# Side-chain changes in a minibinder against an AbiEi antitoxin

The target is a transcriptional regulator from the Terrabacteria group, the AbiEi antitoxin of a type IV toxin-antitoxin system.

Target sequence: MRAESYRRRLWDFAVGQYGYVRAADAHDLEIPVVELGKLAARGQIRHVAYGLYRFDDLPPTRFDRFFEAVARVGGDAHLTGDAVLALHELGQVNPQVVRVGTSRRVRAQLPKWIAIERETLPDGDLTSYESIPSATVAHAIRTCRDTVMSDRLLVAVDDARRDGLLSVAEQREFRAELEGAA

Starting binder sequence: MSKKELFELLLKRFVEFMKPVVKTKDKELYEREIKNFKDVIKKFGGFSDEDVEEFFRRLDEEIKKLEK

All structures and binding effects described here come from computation, and none has been measured.

## Mutant 1: F17Q

Q: Phe17, in the binder's first helix, packs against Pro59 and Pro60 in a loop of the target. What happens when it becomes glutamine?

A: The mutant ranks far lower than the starting design, which remains the current lead. No reliable bound arrangement emerges, so there are no new contacts to describe. Proline rings pair well with flat aromatic side chains, and a flexible, polar glutamine probably cannot supply that surface.

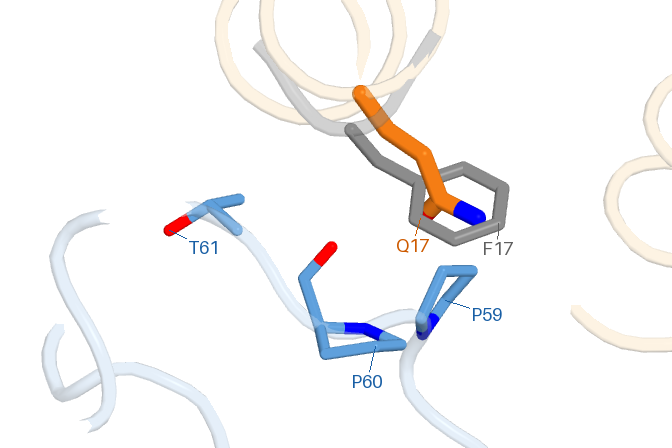
F17Q beside the target's Pro59, Pro60 and Thr61, with the old side chain in gray, the new one in orange and target residues in blue. Throughout, dashed lines are the polar contacts of just the one model drawn; some don't hold up in repeat predictions, and the text doesn't count them.

## Mutant 2: F44L

Q: Phe44 sits in a binder loop and rests against the target's Arg7. How does leucine fare in its place?

A: This change is expected to reduce affinity sharply and is not kept. Leu44 packs on the target's Trp11 and makes a backbone hydrogen bond to its Arg8, but no longer lies against Arg7. Elsewhere, binder Leu6 loses target Asp12, and binder Val40 loses target Asp57. The branched side chain may seat the loop differently, at the cost of contacts along the interface.

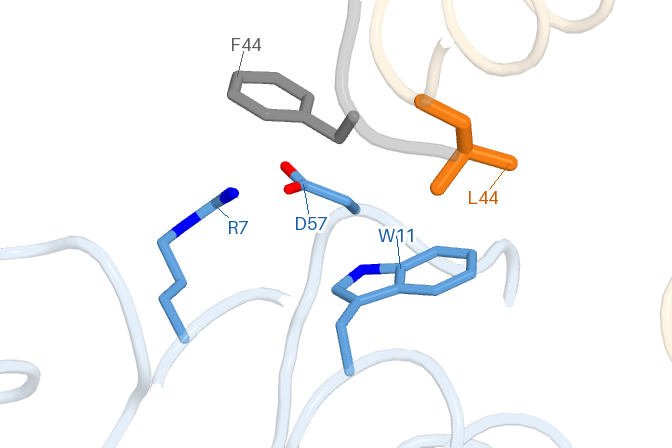
F44L with the target's Arg7, Trp11 and Asp57.

## Mutant 3: L9Y

Q: Leu9, in the binder's first helix, packs on Val15 and Gly16 of a target helix. What does a tyrosine do here?

A: It scores far below the current lead and is dropped. Tyr9 only grazes those two residues, and the salt bridge from binder Glu16 to target Arg62 disappears. Glycine lets a partner come very close to the backbone, so a long, rigid ring may fit poorly and disturb the approach of the binder's helix.

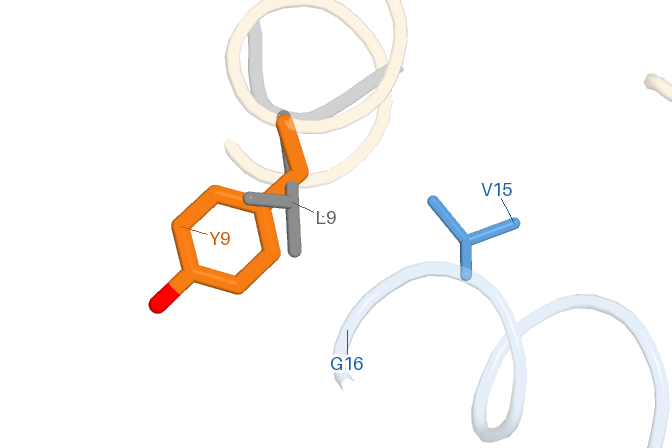
L9Y with the target's Val15 and Gly16.

## Mutant 4: F17I

Q: Isoleucine is hydrophobic but has no ring. What follows when it replaces binder Phe17 against the target's Pro59 and Pro60?

A: The mutant underperforms in silico by a wide margin, so Phe17 stays. Ile17 touches the target's Pro59 and Thr61 but misses Pro60. Binder Val40 moves its contact from target Asp57 to Pro59, while binder Leu10 loses target Trp11 and binder Phe37 loses Pro59. Hydrophobicity alone appears insufficient, and the shape of a ring may be what keeps the surrounding packing aligned.

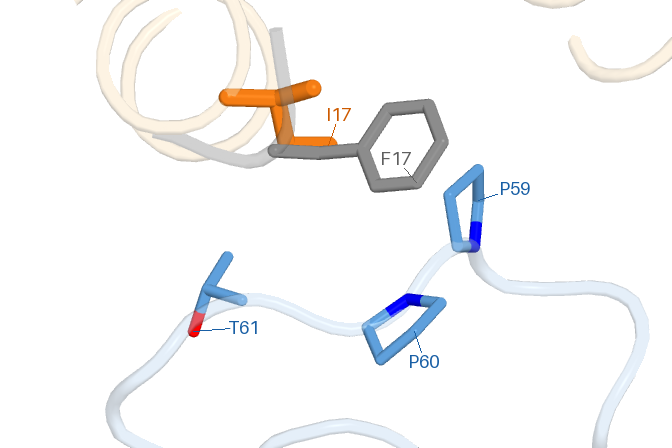
F17I with the target's Pro59, Pro60 and Thr61.

## Mutant 5: F17D

Q: Binder Phe17, which covers the target's Pro59 and Pro60, now becomes aspartate. How does the design respond?

A: The change is predicted to diminish binding greatly and is discarded. The complex has no dependable predicted structure. Aspartate probably fails to cover the prolines, and it brings a charge to a surface that offers little in return for the water it would shed.

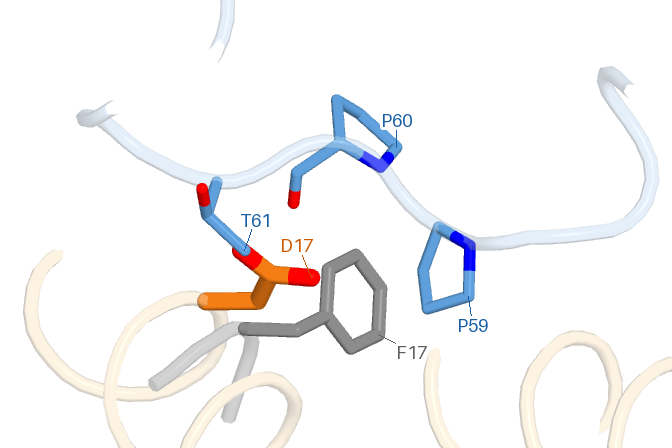
F17D with the target's Pro59, Pro60 and Thr61.

## Mutant 6: L9R

Q: What is the effect of putting arginine in place of binder Leu9, which lies against the target's Val15 and Gly16?

A: The mutant ranks much lower, leaving the current lead in place. How it would sit on the target is uncertain. A long, charged side chain is plausibly a poor match for this close, nonpolar contact.

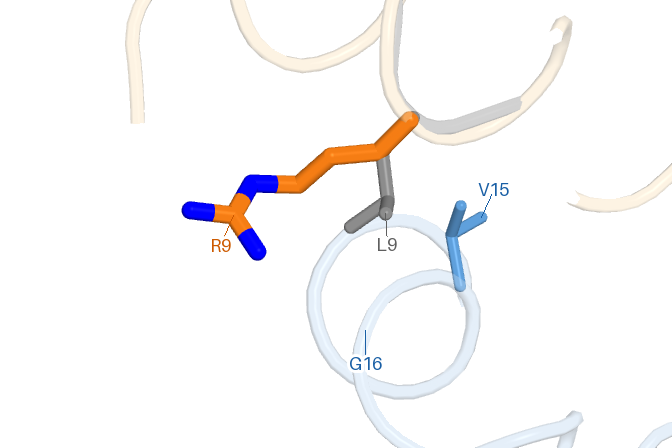
L9R, laid onto the earlier design's pose, with the target's Val15 and Gly16.

## Mutant 7: L9W

Q: Tryptophan offers a broad, mostly nonpolar surface. How does it compare with binder Leu9 on the target's Val15 and Gly16?

A: A large reduction in affinity is expected, and Leu9 is retained. Again, no trustworthy binding mode is found. Tyrosine, arginine and tryptophan differ in chemistry but are all larger than leucine, which suggests that space is the main constraint.

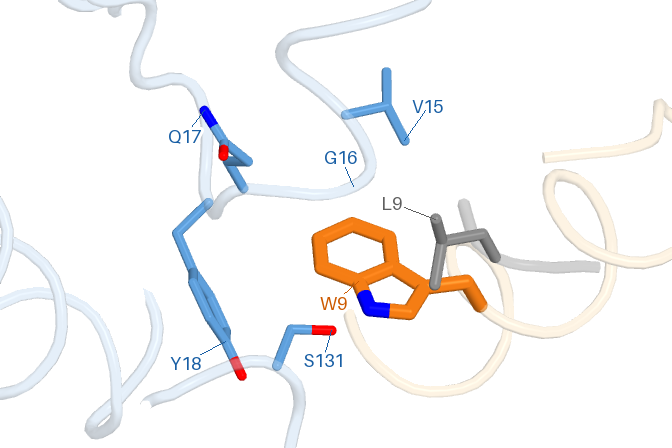
L9W with the target's Val15, Gly16, Gln17, Tyr18 and Ser131.

## Mutant 8: F44N

Q: Phe44, the binder loop residue that packs on the target's Arg7, becomes a small, polar asparagine. What is the result?

A: The mutant outperforms the starting design in silico and becomes the current lead. Asn44 hydrogen-bonds to the target's Arg7 and packs on its Trp11. Leucine also reached Trp11, so that contact alone is unlikely to explain the gain. The more probable reason is that asparagine engages Arg7, whose guanidinium group readily donates hydrogen bonds to partners such as an amide oxygen.

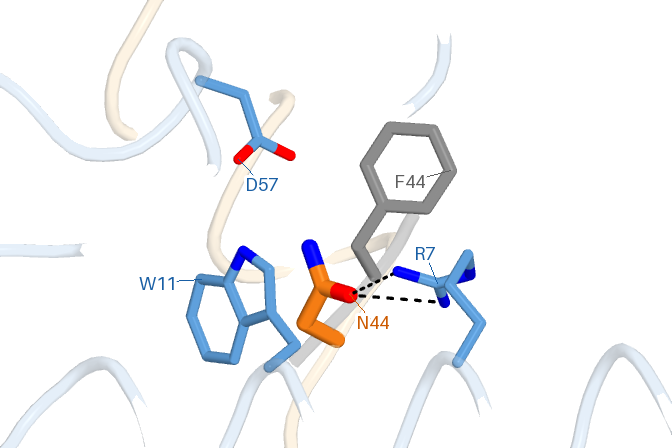
F44N with the target's Arg7, Trp11 and Asp57.

## Mutant 9: K68Q

Q: Lys68, the binder's last residue, has no stable contact with the target. Does a change to glutamine matter?

A: The mutant scores about level with the current lead and is not adopted. Gln68 also stays clear of the target, so removing this charge probably leaves the interface undisturbed.

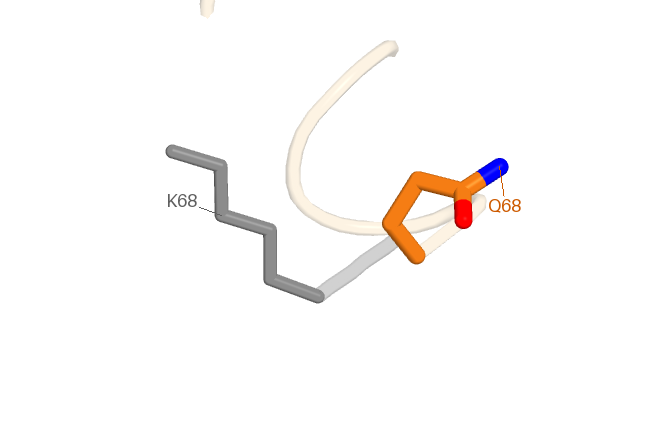
K68Q, with no target residue near enough to be drawn.

## Mutant 10: L9I

Q: In the current lead, binder Leu9 only brushes the target's Val15 and Gly16. What does its isomer, isoleucine, do?

A: The two rank about equally, and Leu9 stays. Ile9 packs on the target's Val15 without a predicted advantage. Unlike the larger replacements, it adds no volume, which may be why it is tolerated.

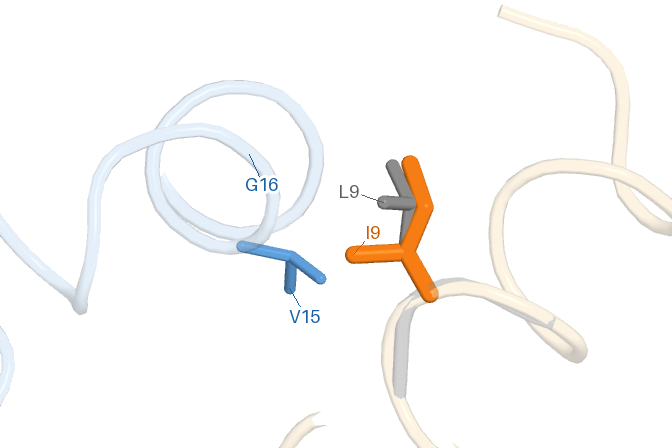
L9I with the target's Val15 and Gly16.

## Mutant 11: R13L

Q: Arg13, in the binder's first helix, packs on the target's Tyr18. Its salt bridge to target Glu130, seen in the starting design, is not a steady contact in the current lead. What happens when it becomes leucine?

A: The change is predicted to boost binding, and this mutant, which also carries F44N, is now the current lead. Leu13 keeps the contact with Tyr18 and adds the target's Leu58, Pro59 and Thr61. Binder Leu9 also settles onto target Gly16. A compact hydrophobic side chain seems to fill the largely nonpolar space between Tyr18 and the proline loop better than arginine does.

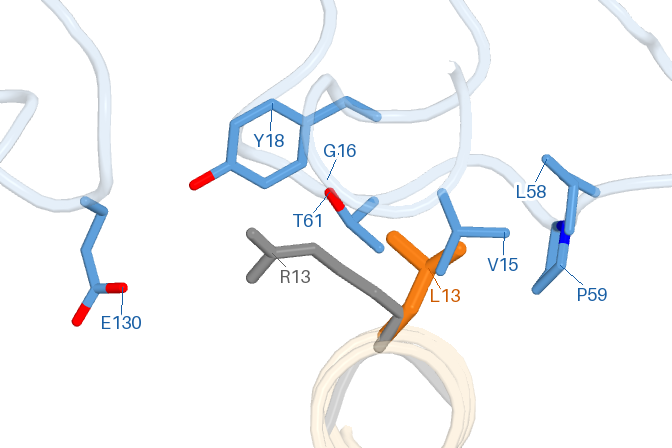
R13L with nearby target residues, including Tyr18, Leu58, Pro59, Thr61 and Glu130.

## Mutant 12: K3R

Q: Lys3, early in the binder's first helix, makes no lasting target contact. How does arginine compare?

A: Predicted affinity is essentially unchanged, so the change is set aside. Arg3 preserves the positive charge and likewise finds no steady partner on the target.

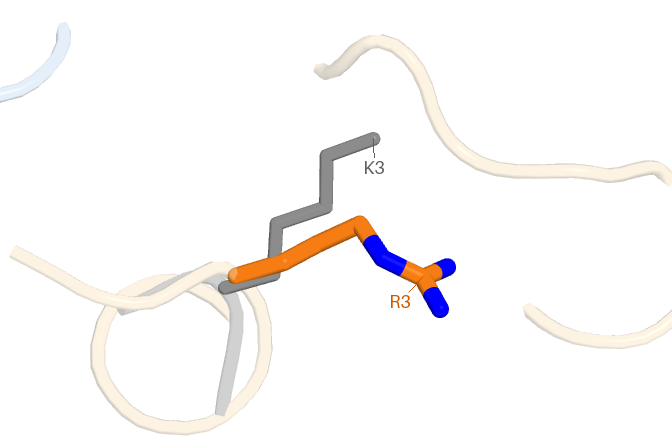
K3R, with no target residue close enough to appear.

## Mutant 13: F17Y

Q: Binder Phe17 still packs on the target's Pro59 and Pro60. What follows from adding a hydroxyl group to make tyrosine?

A: The mutant performs on a par with the current lead in silico, and Phe17 is kept. Tyr17 packs on the same two prolines, with no evident benefit from its hydroxyl. Set beside glutamine, isoleucine and aspartate, this points to the aromatic ring as the feature that matters.

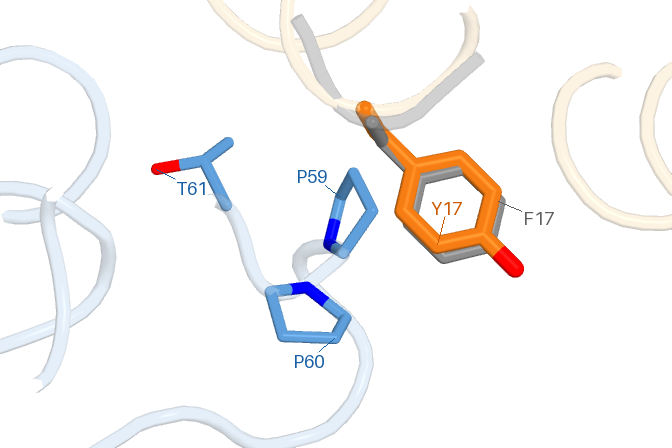
F17Y with the target's Pro59, Pro60 and Thr61.

## Mutant 14: E62A

Q: Glu62 lies in the binder's third helix and has no steady contact with the target. What does trimming it to alanine do?

A: The ranking barely moves, and the current lead stands. Ala62 does not engage the target either. Alanine suits helices, so the fold probably accommodates it easily.

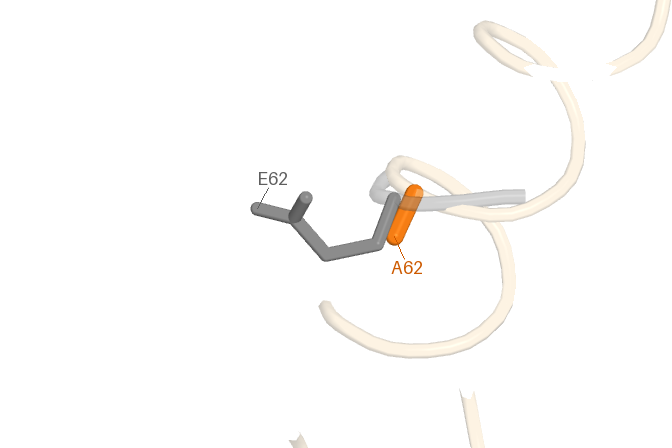
E62A, with no target residue in drawing range.

## Mutant 15: K38R

Q: Lys38, in the binder's second helix, makes no consistent target contact, although its neighbor Phe37 packs on target Pro59. What is the effect of arginine at position 38?

A: The mutant scores about the same and is not carried forward. Arg38 gains no steady contact. Adjacent residues in a helix point in different directions, so this one may simply face away from the interface.

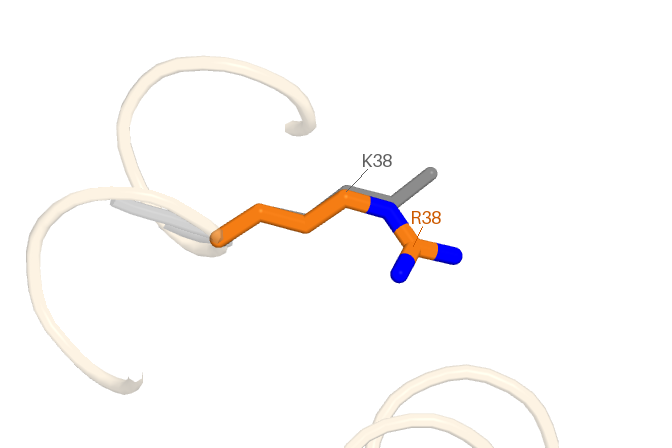
K38R, with no target residue close enough to be shown.

## Mutant 16: L9T

Q: Binder Leu9 now packs on the target's Gly16. How does the smaller, more polar threonine fare?

A: Little difference in affinity is expected, and Leu9 remains. Thr9 packs on the target's Val15 instead, much as isoleucine did. The position appears to forgive a smaller side chain, even one with a hydroxyl, more readily than a larger one.

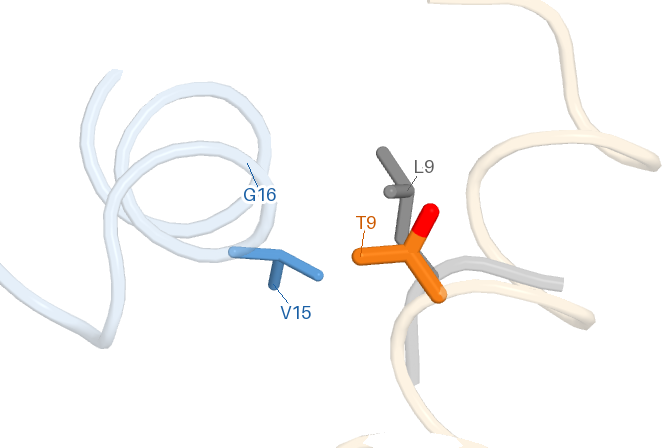
L9T with the target's Val15 and Gly16.

## Mutant 17: M1K

Q: The binder's Met1 lightly touches the target's Asp12 and Phe13. What happens when lysine puts a positive side chain there?

A: The mutant ranks alongside the current lead and is not kept. Lys1 makes the same faint contacts and forms no salt bridge with Asp12. The end of the chain may be too mobile to hold such a pairing.

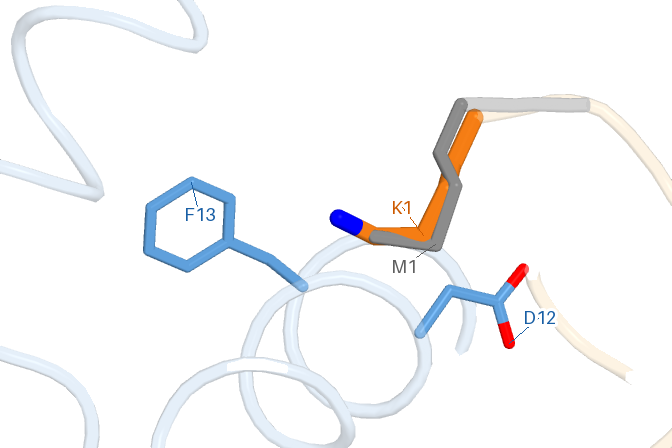
M1K with the target's Asp12 and Phe13.

## The resulting design

The best design overall is mutant 11, which combines F44N and R13L. It ranks far higher than the starting design, and its interface is predicted with confidence.

Final binder sequence: MSKKELFELLLKLFVEFMKPVVKTKDKELYEREIKNFKDVIKKNGGFSDEDVEEFFRRLDEEIKKLEK

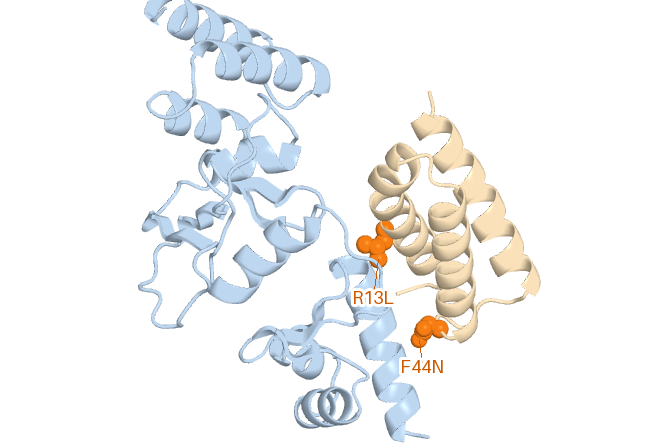
The whole final complex, with the target in pale blue, the binder in pale orange and the side chains changed by R13L and F44N as orange spheres.

## What this target wants from a binder

The predictions favor nonpolar packing around the target's proline loop. Binder position 17 does best with an aromatic ring, phenylalanine or tyrosine, against target Pro59 and Pro60. At binder position 13, leucine is preferred to arginine and connects the target's Tyr18 with its Leu58, Pro59 and Thr61. At binder position 44, the favored residue is asparagine, which hydrogen-bonds to target Arg7 while resting on Trp11. Binder position 9, facing target Val15 and Gly16, suits a modest side chain such as leucine, isoleucine or threonine.

Other modelled contacts complete the interface, though no mutant tests them directly. Binder Leu6 and Leu10 pack on the target helix bearing Trp11, Asp12 and Val15. Binder Phe14 and Phe37 meet target Pro59, and binder Val40 touches target Trp11 and Asp57. Salt bridges join binder Lys12 to target Glu130 and binder Glu16 to target Arg62.

In the binder, the predictions argue against giving up the ring at position 17, placing large side chains at position 9, or using leucine at position 44. They show little to gain from the changes tried at positions 1, 3, 38, 62 and 68, where contact with the target is faint or absent.